Sequence changes in a minibinder against a Nitrospina BON domain-containing protein

Target, a BON domain-containing protein from Nitrospina: MLRWMSCALLTIALLLPVSTYARELRQPWQILIDSVTYLRGLPEVAWVRVEGHHVLIGWTEPPRRFRAINLTAAKYASRALPKEEVHIVSLRANQDEWHPGSDEPSLCTTAAIKGEIIKTNC

Starting binder, 70 residues: NLEDDLIPKRLEIRLPDYSEAEVRAIGREQRAAALAGGAIDPRVTIRQSPEHPRNWTLILPYLRFRNAAQ

Backbone model:
Amino acid sequence: MLRWMSCALLTIALLLPVSTYARELRQPWQILIDSVTYLRGLPEVAWVRVEGHHVLIGWTEPPRRFRAINLTAAKYASRALPKEEVHIVSLRANQDEWHPGSDEPSLCTTAAIKGEIIKTNC
Amino acid sequence: NLEDDLIPKRLEIRLPDYSEAEVRAIGREQRAAALAGGAIDPRVTIRQSPEHPRNWTLILPYLRFRNAAQ
Repeated sequence: MLRWMSCALLTIALLLPVSTYARELRQPWQILIDSVTYLRGLPEVAWVRVEGHHVLIGWTEPPRRFRAINLTAAKYASRALPKEEVHIVSLRANQDEWHPGSDEPSLCTTAAIKGEIIKTNC
Repeated sequence: NLEDDLIPKRLEIRLPDYSEAEVRAIGREQRAAALAGGAIDPRVTIRQSPEHPRNWTLILPYLRFRNAAQ
């Protein structure tokens, strides 16, 4: 019964993902993905990118409510990662080389911390 | 709407300061999670930065599930 008697400790170890073993248990990008993955269900979204504490949304054709969607995403993401200032950036789908620090303007950006918007031009 | 036929809704994750082995392990985890959530043939790719070899982009295309495409 070696396989069952040892499994309590090995089962705990097996519940940890391999990437967790190589790094800290939960990384900021994992937390951000979970909080904003619903954006991938929107028909006008072509892609989502997580880069540092920025979430970038690539819109094929921004709907009328894209600014409100951006603001809402900032609240959710900043609540999920409460120690950090989170930025939600709306971009056109063809701005896929855009990164934080680019000179090219975004459609709009919202910064939030702990569920509170601190800056936005959305 | 051309969601099924034109552009998969991809997720990109920029992973600074990672080894290839770590990125590939993350890719396997993300694929397994997508399959557990009902995705059909989730393709996970990695791209190494040509300028910064320890910088990676993990790309998870968001493919439509068969039940969602009803």

The site centred on a target strand running from Ala46 to Glu51. The binder's first strand paired with it through backbone hydrogen bonds from Arg10, Glu12 and Arg14. On one face of this strand, binder Leu11, Ile13 and Leu15 lay against a patch formed by target Trp29, Ile33 and Val48. On the other, binder Arg10 and Glu12 formed salt bridges with target Asp96 and Arg49. Target Arg23 and Arg40 flanked the site.

All structures and binding outcomes described here were predicted by computer, and none was measured. Each mutant was made from, and compared with, the best design so far, called the reference.

Mutant 1. With p.Glu12Asp and p.Glu29Asp, the binder was predicted to bind worse than the reference, and no reliable pose emerged. Binder Glu12 had packed against target Arg49 and formed a salt bridge with it, whereas binder Glu29 had no steady contact. Aspartate keeps the charge but is a carbon shorter and less suited to strands, so position 12 was the likelier cause, although the changes were not separated.

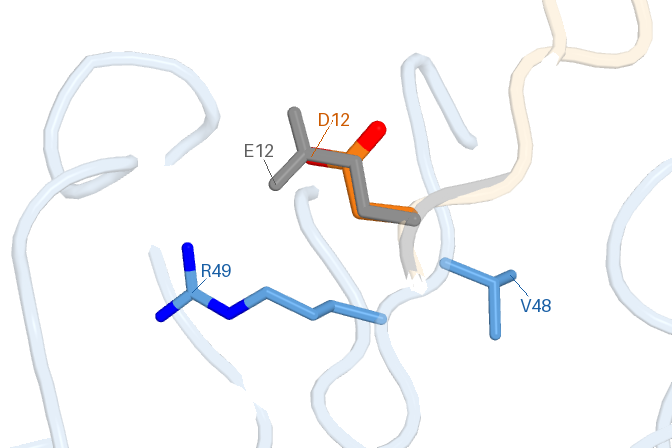
The p.Glu12Asp change near target Val48 and Arg49, with the old side chain gray, the new one orange and target residues blue. Dashes in these pictures mark polar contacts in a single prediction; only those that persist from model to model count as bonds in the text.

Mutant 2. Computation placed p.Arg14Ile below the reference. Binder Arg14 had packed against target Arg49 and Glu51, with its backbone bonded to Val50. Isoleucine removed a positive charge close to Arg49, but also any attraction to Glu51. The model could not position this mutant with confidence, so the contacts left the loss unexplained.

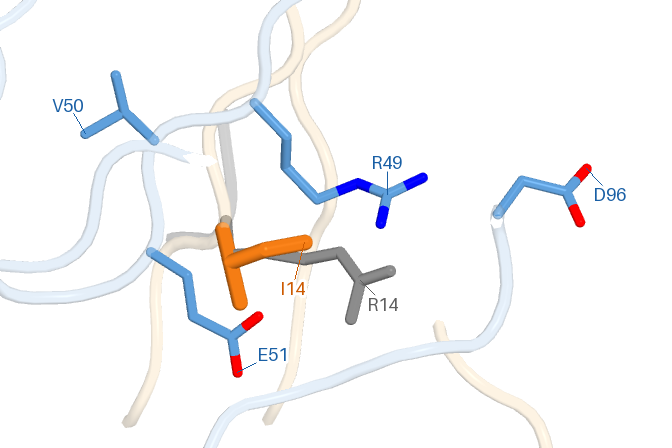
The p.Arg14Ile change beside target Arg49, Val50, Glu51 and Asp96.

Mutant 3. For p.Glu3Lys with p.Arg14Gln, the predicted binding outlook was strongly negative, and the pose was uncertain. Binder Glu3 lay in a loop with no steady target contact, while glutamine put a shorter, neutral side chain where Arg14 had met target Arg49 and Glu51. Neither change could be blamed alone.

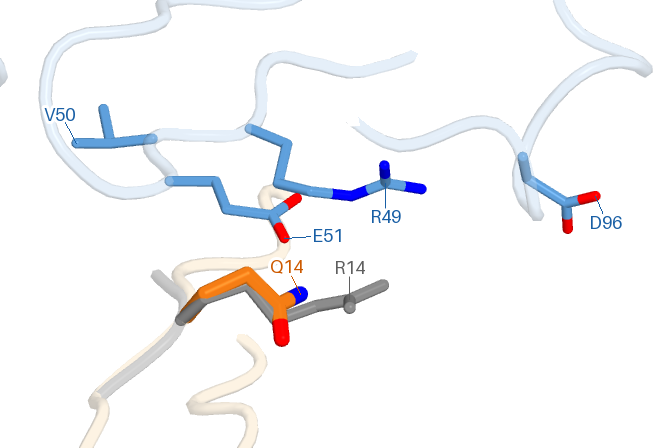
The p.Arg14Gln change, laid onto the earlier pose, with target Arg49, Val50, Glu51 and Asp96.

Mutant 4. The binder bearing p.Glu12Ser and p.Ile13Lys fell far short of the reference in the prediction and had no dependable pose. Serine could not reproduce the salt bridge from binder Glu12 to target Arg49. Lysine brought a charge to where binder Ile13 had packed against target Trp29 and Ile33. The pair probably weakened both faces of the strand at once.

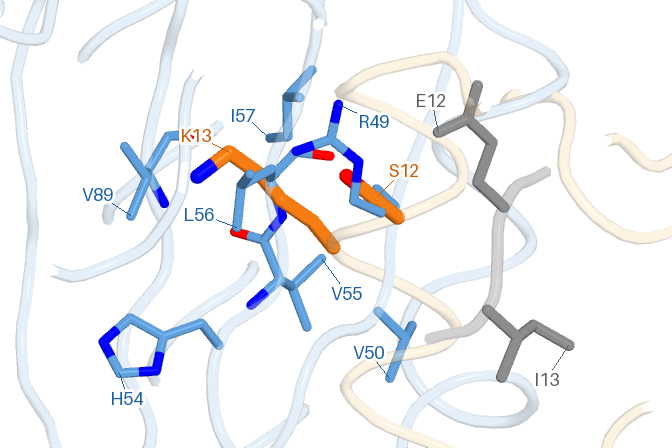
The p.Glu12Ser and p.Ile13Lys changes, laid onto the earlier pose, with target residues including Arg49, Val50, Val55 and Ile57.

Mutant 5. Combining p.Arg14Ile with p.Tyr62Trp moved predicted binding sharply upward. Binder Ile14 kept the packing on target Arg49 and Glu51 and the backbone bond to Val50, without the like-charge clash. In the binder's third strand, Tyr62 had packed only on target Arg40, whereas Trp62 also reached Val36, Thr37, Leu39 and Val48. Since p.Arg14Ile alone had fared worse, the tryptophan made the difference in this background, probably because its larger ring covered more nonpolar surface. Both changes entered the reference.

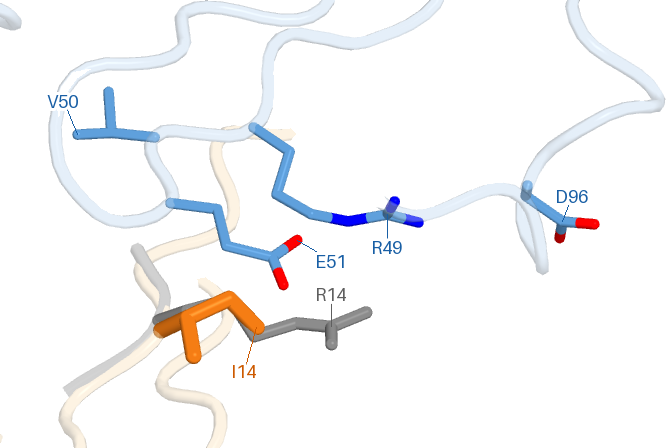
The p.Arg14Ile change with target Arg49, Val50, Glu51 and Asp96.

Mutant 6. According to the structural model, p.Asn67Gly left binding essentially unaffected. Neither residue at this binder loop position touched the target steadily. A backbone hydrogen bond from binder Leu63 to target Arg40 disappeared at no evident cost. The reference kept Asn67.

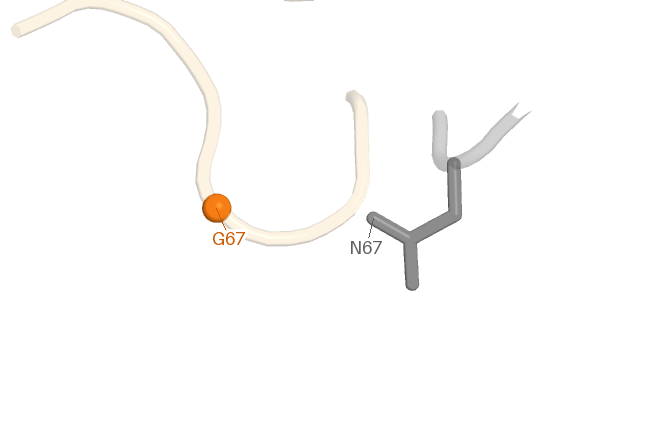
The p.Asn67Gly change, with the old binder laid onto the new pose and no target residue close enough to draw.

Mutant 7. The p.Glu22Asp mutant was predicted to bind much like the reference. Binder Glu22, in the first helix, had formed a salt bridge with target Arg23 in the starting design, but had no steady contact in the current reference. Aspartate had none either, so shortening the side chain appeared to sacrifice little. The change was not kept.

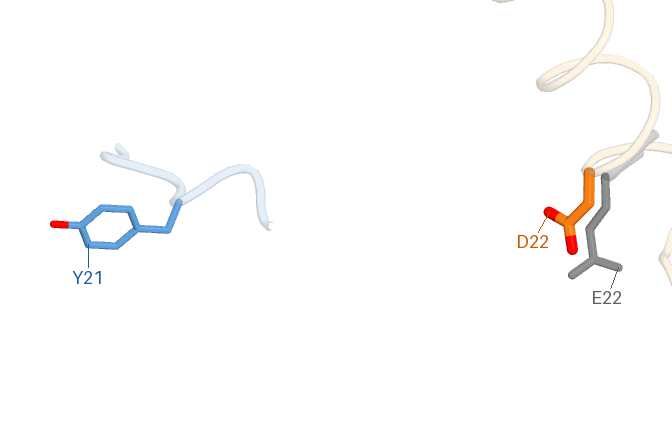
The p.Glu22Asp change near target Tyr21.

Mutant 8. The calculation ranked p.Pro16Asp above the reference. Binder Pro16, at the end of the first strand, had made no steady contact, and Asp16 only grazed target Arg23. Binder Arg54 also came near Arg23, a like-charge approach unlikely to help. These contacts explained little of the gain; replacing proline may instead have freed the backbone at the end of the strand. The change was carried forward.

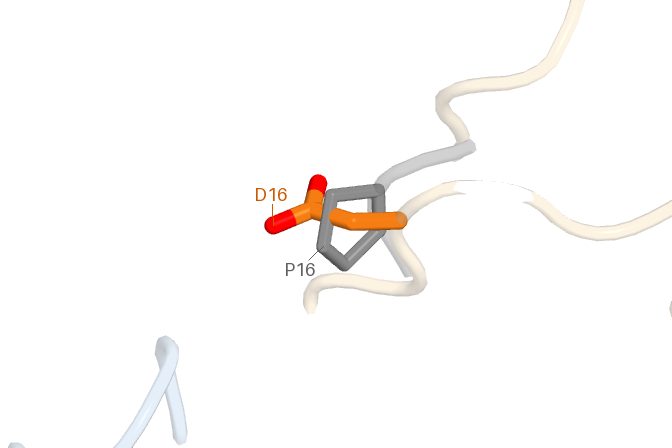
The p.Pro16Asp change, with no target residue close enough to draw.

Mutant 9. For p.Lys9Phe with p.Thr45Val, the predicted outlook was positive. Binder Lys9 had packed against target Arg40 and Val45 and hydrogen-bonded to the Leu42 backbone. Phe9 instead lay against target Arg40, Ala46, Trp47 and Val48, a surface suited to a flat, nonpolar ring. Binder position 45, in the second strand, had no steady contact before or after.

Nearby, binder Arg64 gained hydrogen bonds to the backbone of target Arg40 and Leu42, and binder Gln30 packed on target Trp29. Binder Trp62 lost touch with target Thr37, Leu39 and Val48. Phe9 was the more plausible source of the gain, but was not tested alone. Both changes joined the reference.

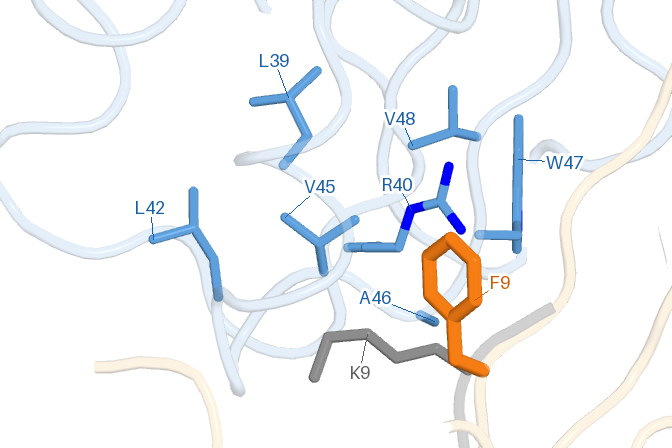
The p.Lys9Phe change among target residues including Arg40, Ala46, Trp47 and Val48.

Mutant 10. The binder bearing p.Phe9Leu and p.Ile13Tyr greatly underperformed the reference in the model, which found no trustworthy pose. Leucine offered less surface than binder Phe9 to target Arg40 and Trp47, while tyrosine put a bulky ring with a hydroxyl where binder Ile13 had fitted against target Trp29 and Ile33. Either could have spoiled the fit, suggesting that shape mattered as well as hydrophobicity.

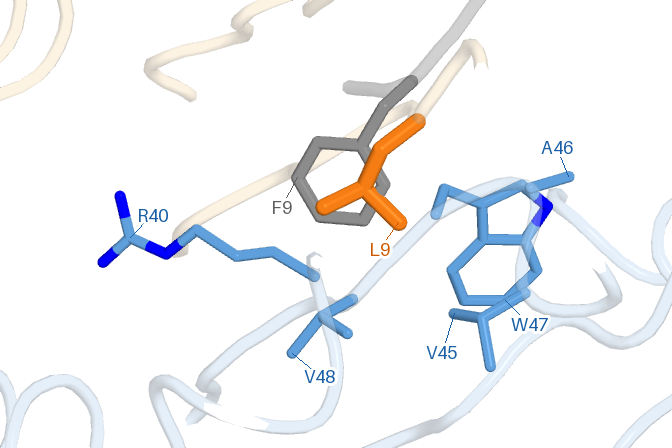
The p.Phe9Leu change, laid onto the earlier pose, with target Arg40, Val45, Ala46, Trp47 and Val48.

Mutant 11. Together, p.Ala25Val and p.Ala69Leu sent predicted binding steeply downward. Neither binder position, one in the first helix and one in the terminal loop, had a steady target contact before or after. Yet the pose shifted, and binder Gln30 and Arg66 lost their packing on target Trp29 and Pro43, respectively. The larger side chains may have acted through the binder's own structure.

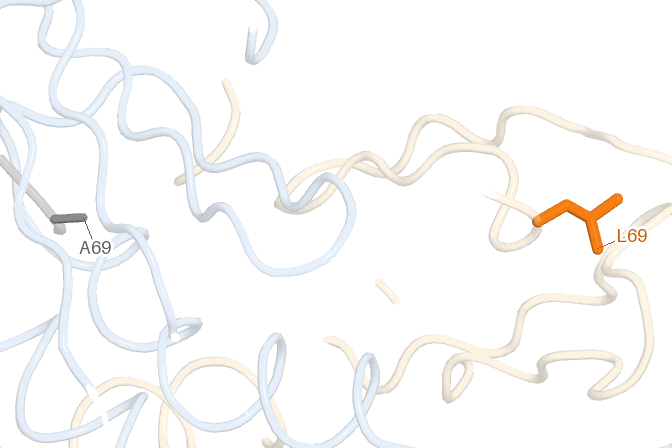
The p.Ala69Leu change, with the old binder laid onto the new pose and no target residue close enough to draw.

Mutant 12. In the structural model, p.Arg66Glu made no appreciable difference to binding. Binder Arg66 had packed against target Pro43, which glutamate merely brushed. Proline offers no charge to pair with, and this peripheral loop contact appeared dispensable. The reference kept Arg66.

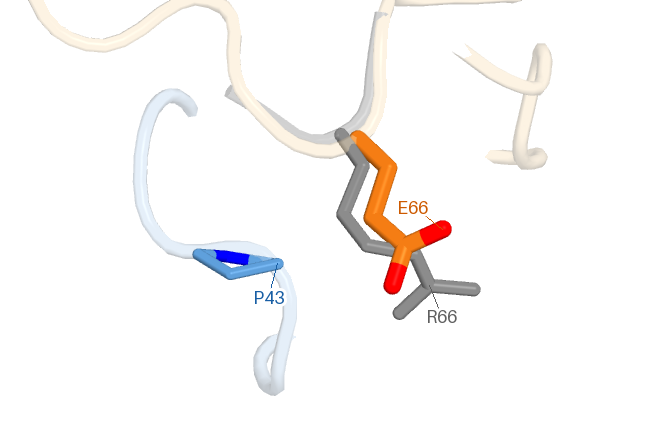
The p.Arg66Glu change beside target Pro43.

Mutant 13. With p.Tyr18Ile and p.Glu22Phe, the binder was predicted to bind far worse than the reference and could not be placed reliably. Binder Tyr18 had packed against target Arg23 and hydrogen-bonded to Trp29, and in this reference binder Glu22 again formed a salt bridge with Arg23. Two nonpolar side chains could supply neither polar interaction, which probably loosened this end of the interface.

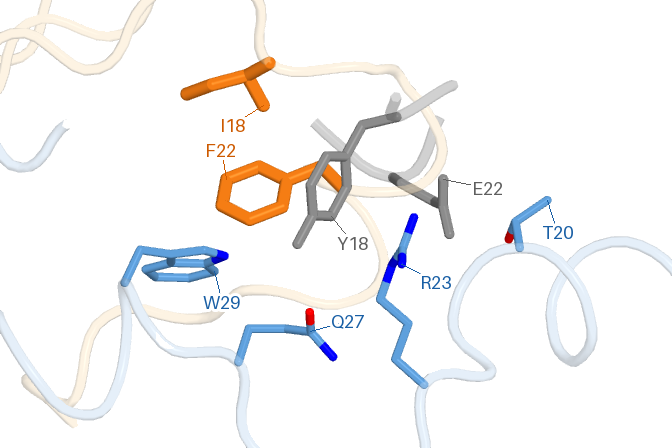
The p.Tyr18Ile and p.Glu22Phe changes, laid onto the earlier pose, with target Thr20, Arg23, Gln27 and Trp29.

Mutant 14. Computation put p.Tyr18Pro with p.Arg64Lys far below the reference. Binder Lys64 preserved the hydrogen bonds that Arg64 had made to the backbone of target Arg40, Leu42 and Val45. Binder Pro18, however, lost the tyrosine's contacts with target Arg23 and Trp29. This pointed to position 18 as the likelier cause, consistent with mutant 13, although neither mutant isolated it.

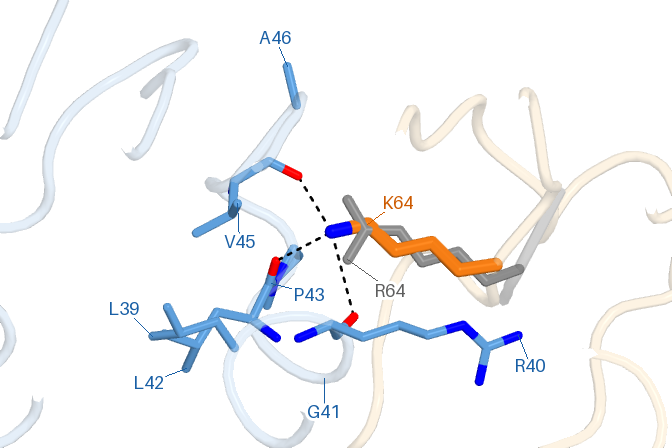
The p.Arg64Lys change with target residues including Arg40, Leu42 and Val45.

Mutant 15. For p.Leu11Ser with p.Ile26Gln, the computed binding outlook was very poor, with no settled pose. Binder Leu11 had packed against target Ile33 and Val48, and binder Ile26, from the first helix, against target Trp29. Both replacements were polar, and serine was also much smaller, so the pair probably left the target's hydrophobic patch poorly covered.

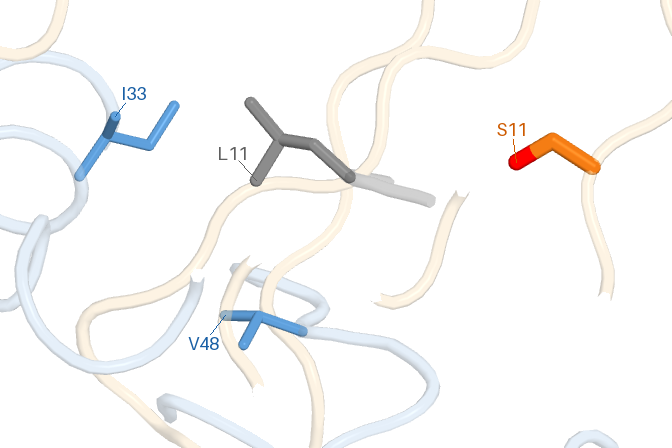
The p.Leu11Ser change, laid onto the earlier pose, with target Ile33 and Val48.

Mutant 16. The binder bearing p.Ile14Arg and p.Asp16Lys performed like the reference in the prediction. Binder Arg14 kept the contacts with target Arg49, Val50 and Glu51, though its charge again lay near Arg49. Position 16 had no steady contact as either aspartate or lysine, and binder Glu22 gained packing on target Arg23. Unless the changes offset each other, neither Ile14 nor a negative charge at 16 was essential. Neither change was kept.

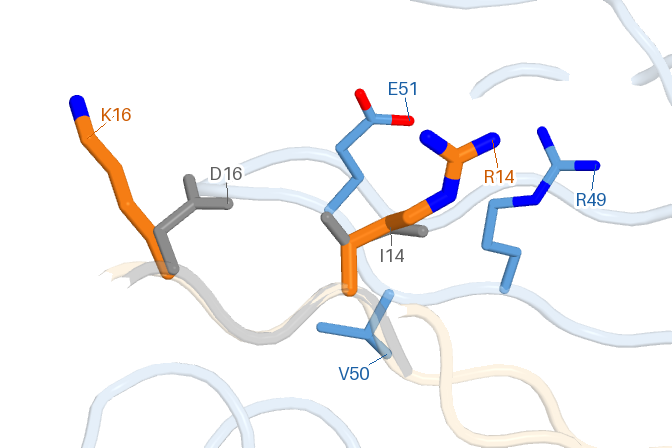
The p.Ile14Arg and p.Asp16Lys changes with target Arg49, Val50 and Glu51.

Mutant 17. Pairing p.Ile14Phe with p.Ile26Phe moved predicted binding in neither direction. Binder Phe14 retained the isoleucine's contacts and also reached target His99, while binder Phe26 still packed on target Trp29. Binder Tyr18 gained packing and a hydrogen bond with target Gln27. Both sites seemed to have room for a ring, but the added contacts brought no net gain, and the reference stood.

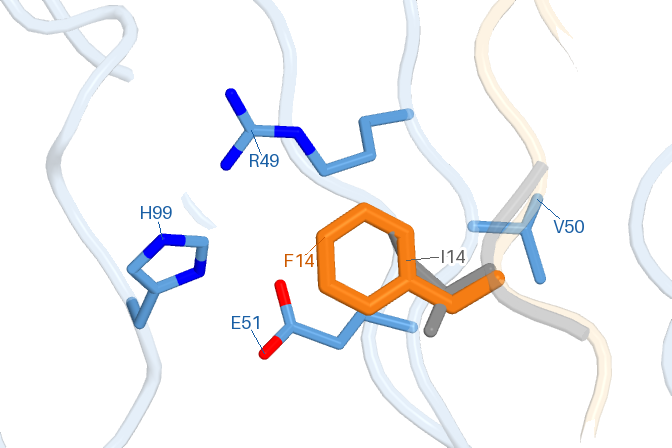
The p.Ile14Phe change with target Arg49, Val50, Glu51 and His99.

The best design was mutant 9, carrying p.Lys9Phe, p.Arg14Ile, p.Pro16Asp, p.Thr45Val and p.Tyr62Trp. Its interface was modelled with confidence, and it was predicted to bind far better than the starting design.

Final binder: NLEDDLIPFRLEIILDDYSEAEVRAIGREQRAAALAGGAIDPRVVIRQSPEHPRNWTLILPWLRFRNAAQ

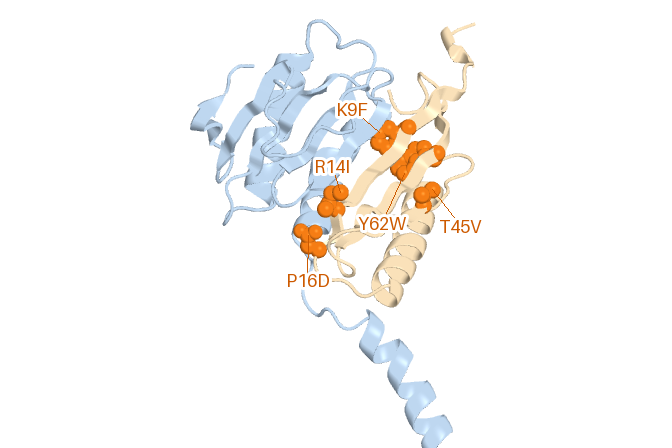
The final complex, with the target pale blue, the binder pale orange and side chains that differ from the start as orange spheres.

For this target, the predictions favored a binder strand paired with target Ala46, Val48 and Val50 through the backbone of positions 10, 12 and 14. Binder Leu11, Ile13, Leu15 and Ile26 provided nonpolar cover for target Trp29, Ile33 and Val48, while Arg10 and Glu12 supplied opposite charges for target Asp96 and Arg49. Near target Arg40, the favored designs had large aromatic side chains at binder positions 62 and, less certainly, 9, and arginine or lysine at 64 bonded to the target backbone. At the other end they kept Tyr18 against target Arg23 and Trp29. Position 16 did better as aspartate than as proline, and position 14 accepted isoleucine, arginine or phenylalanine in designs with Trp62.

The predictions disfavored polar residues against the hydrophobic patch, a bulky ring at binder position 13, shortening Glu12, removing Tyr18 and enlarging Ala25 and Ala69 together. Each warning rested on paired changes, so individual contributions remained uncertain. Single changes to aspartate at 22, glutamate at 66 or glycine at 67 made little difference to predicted binding.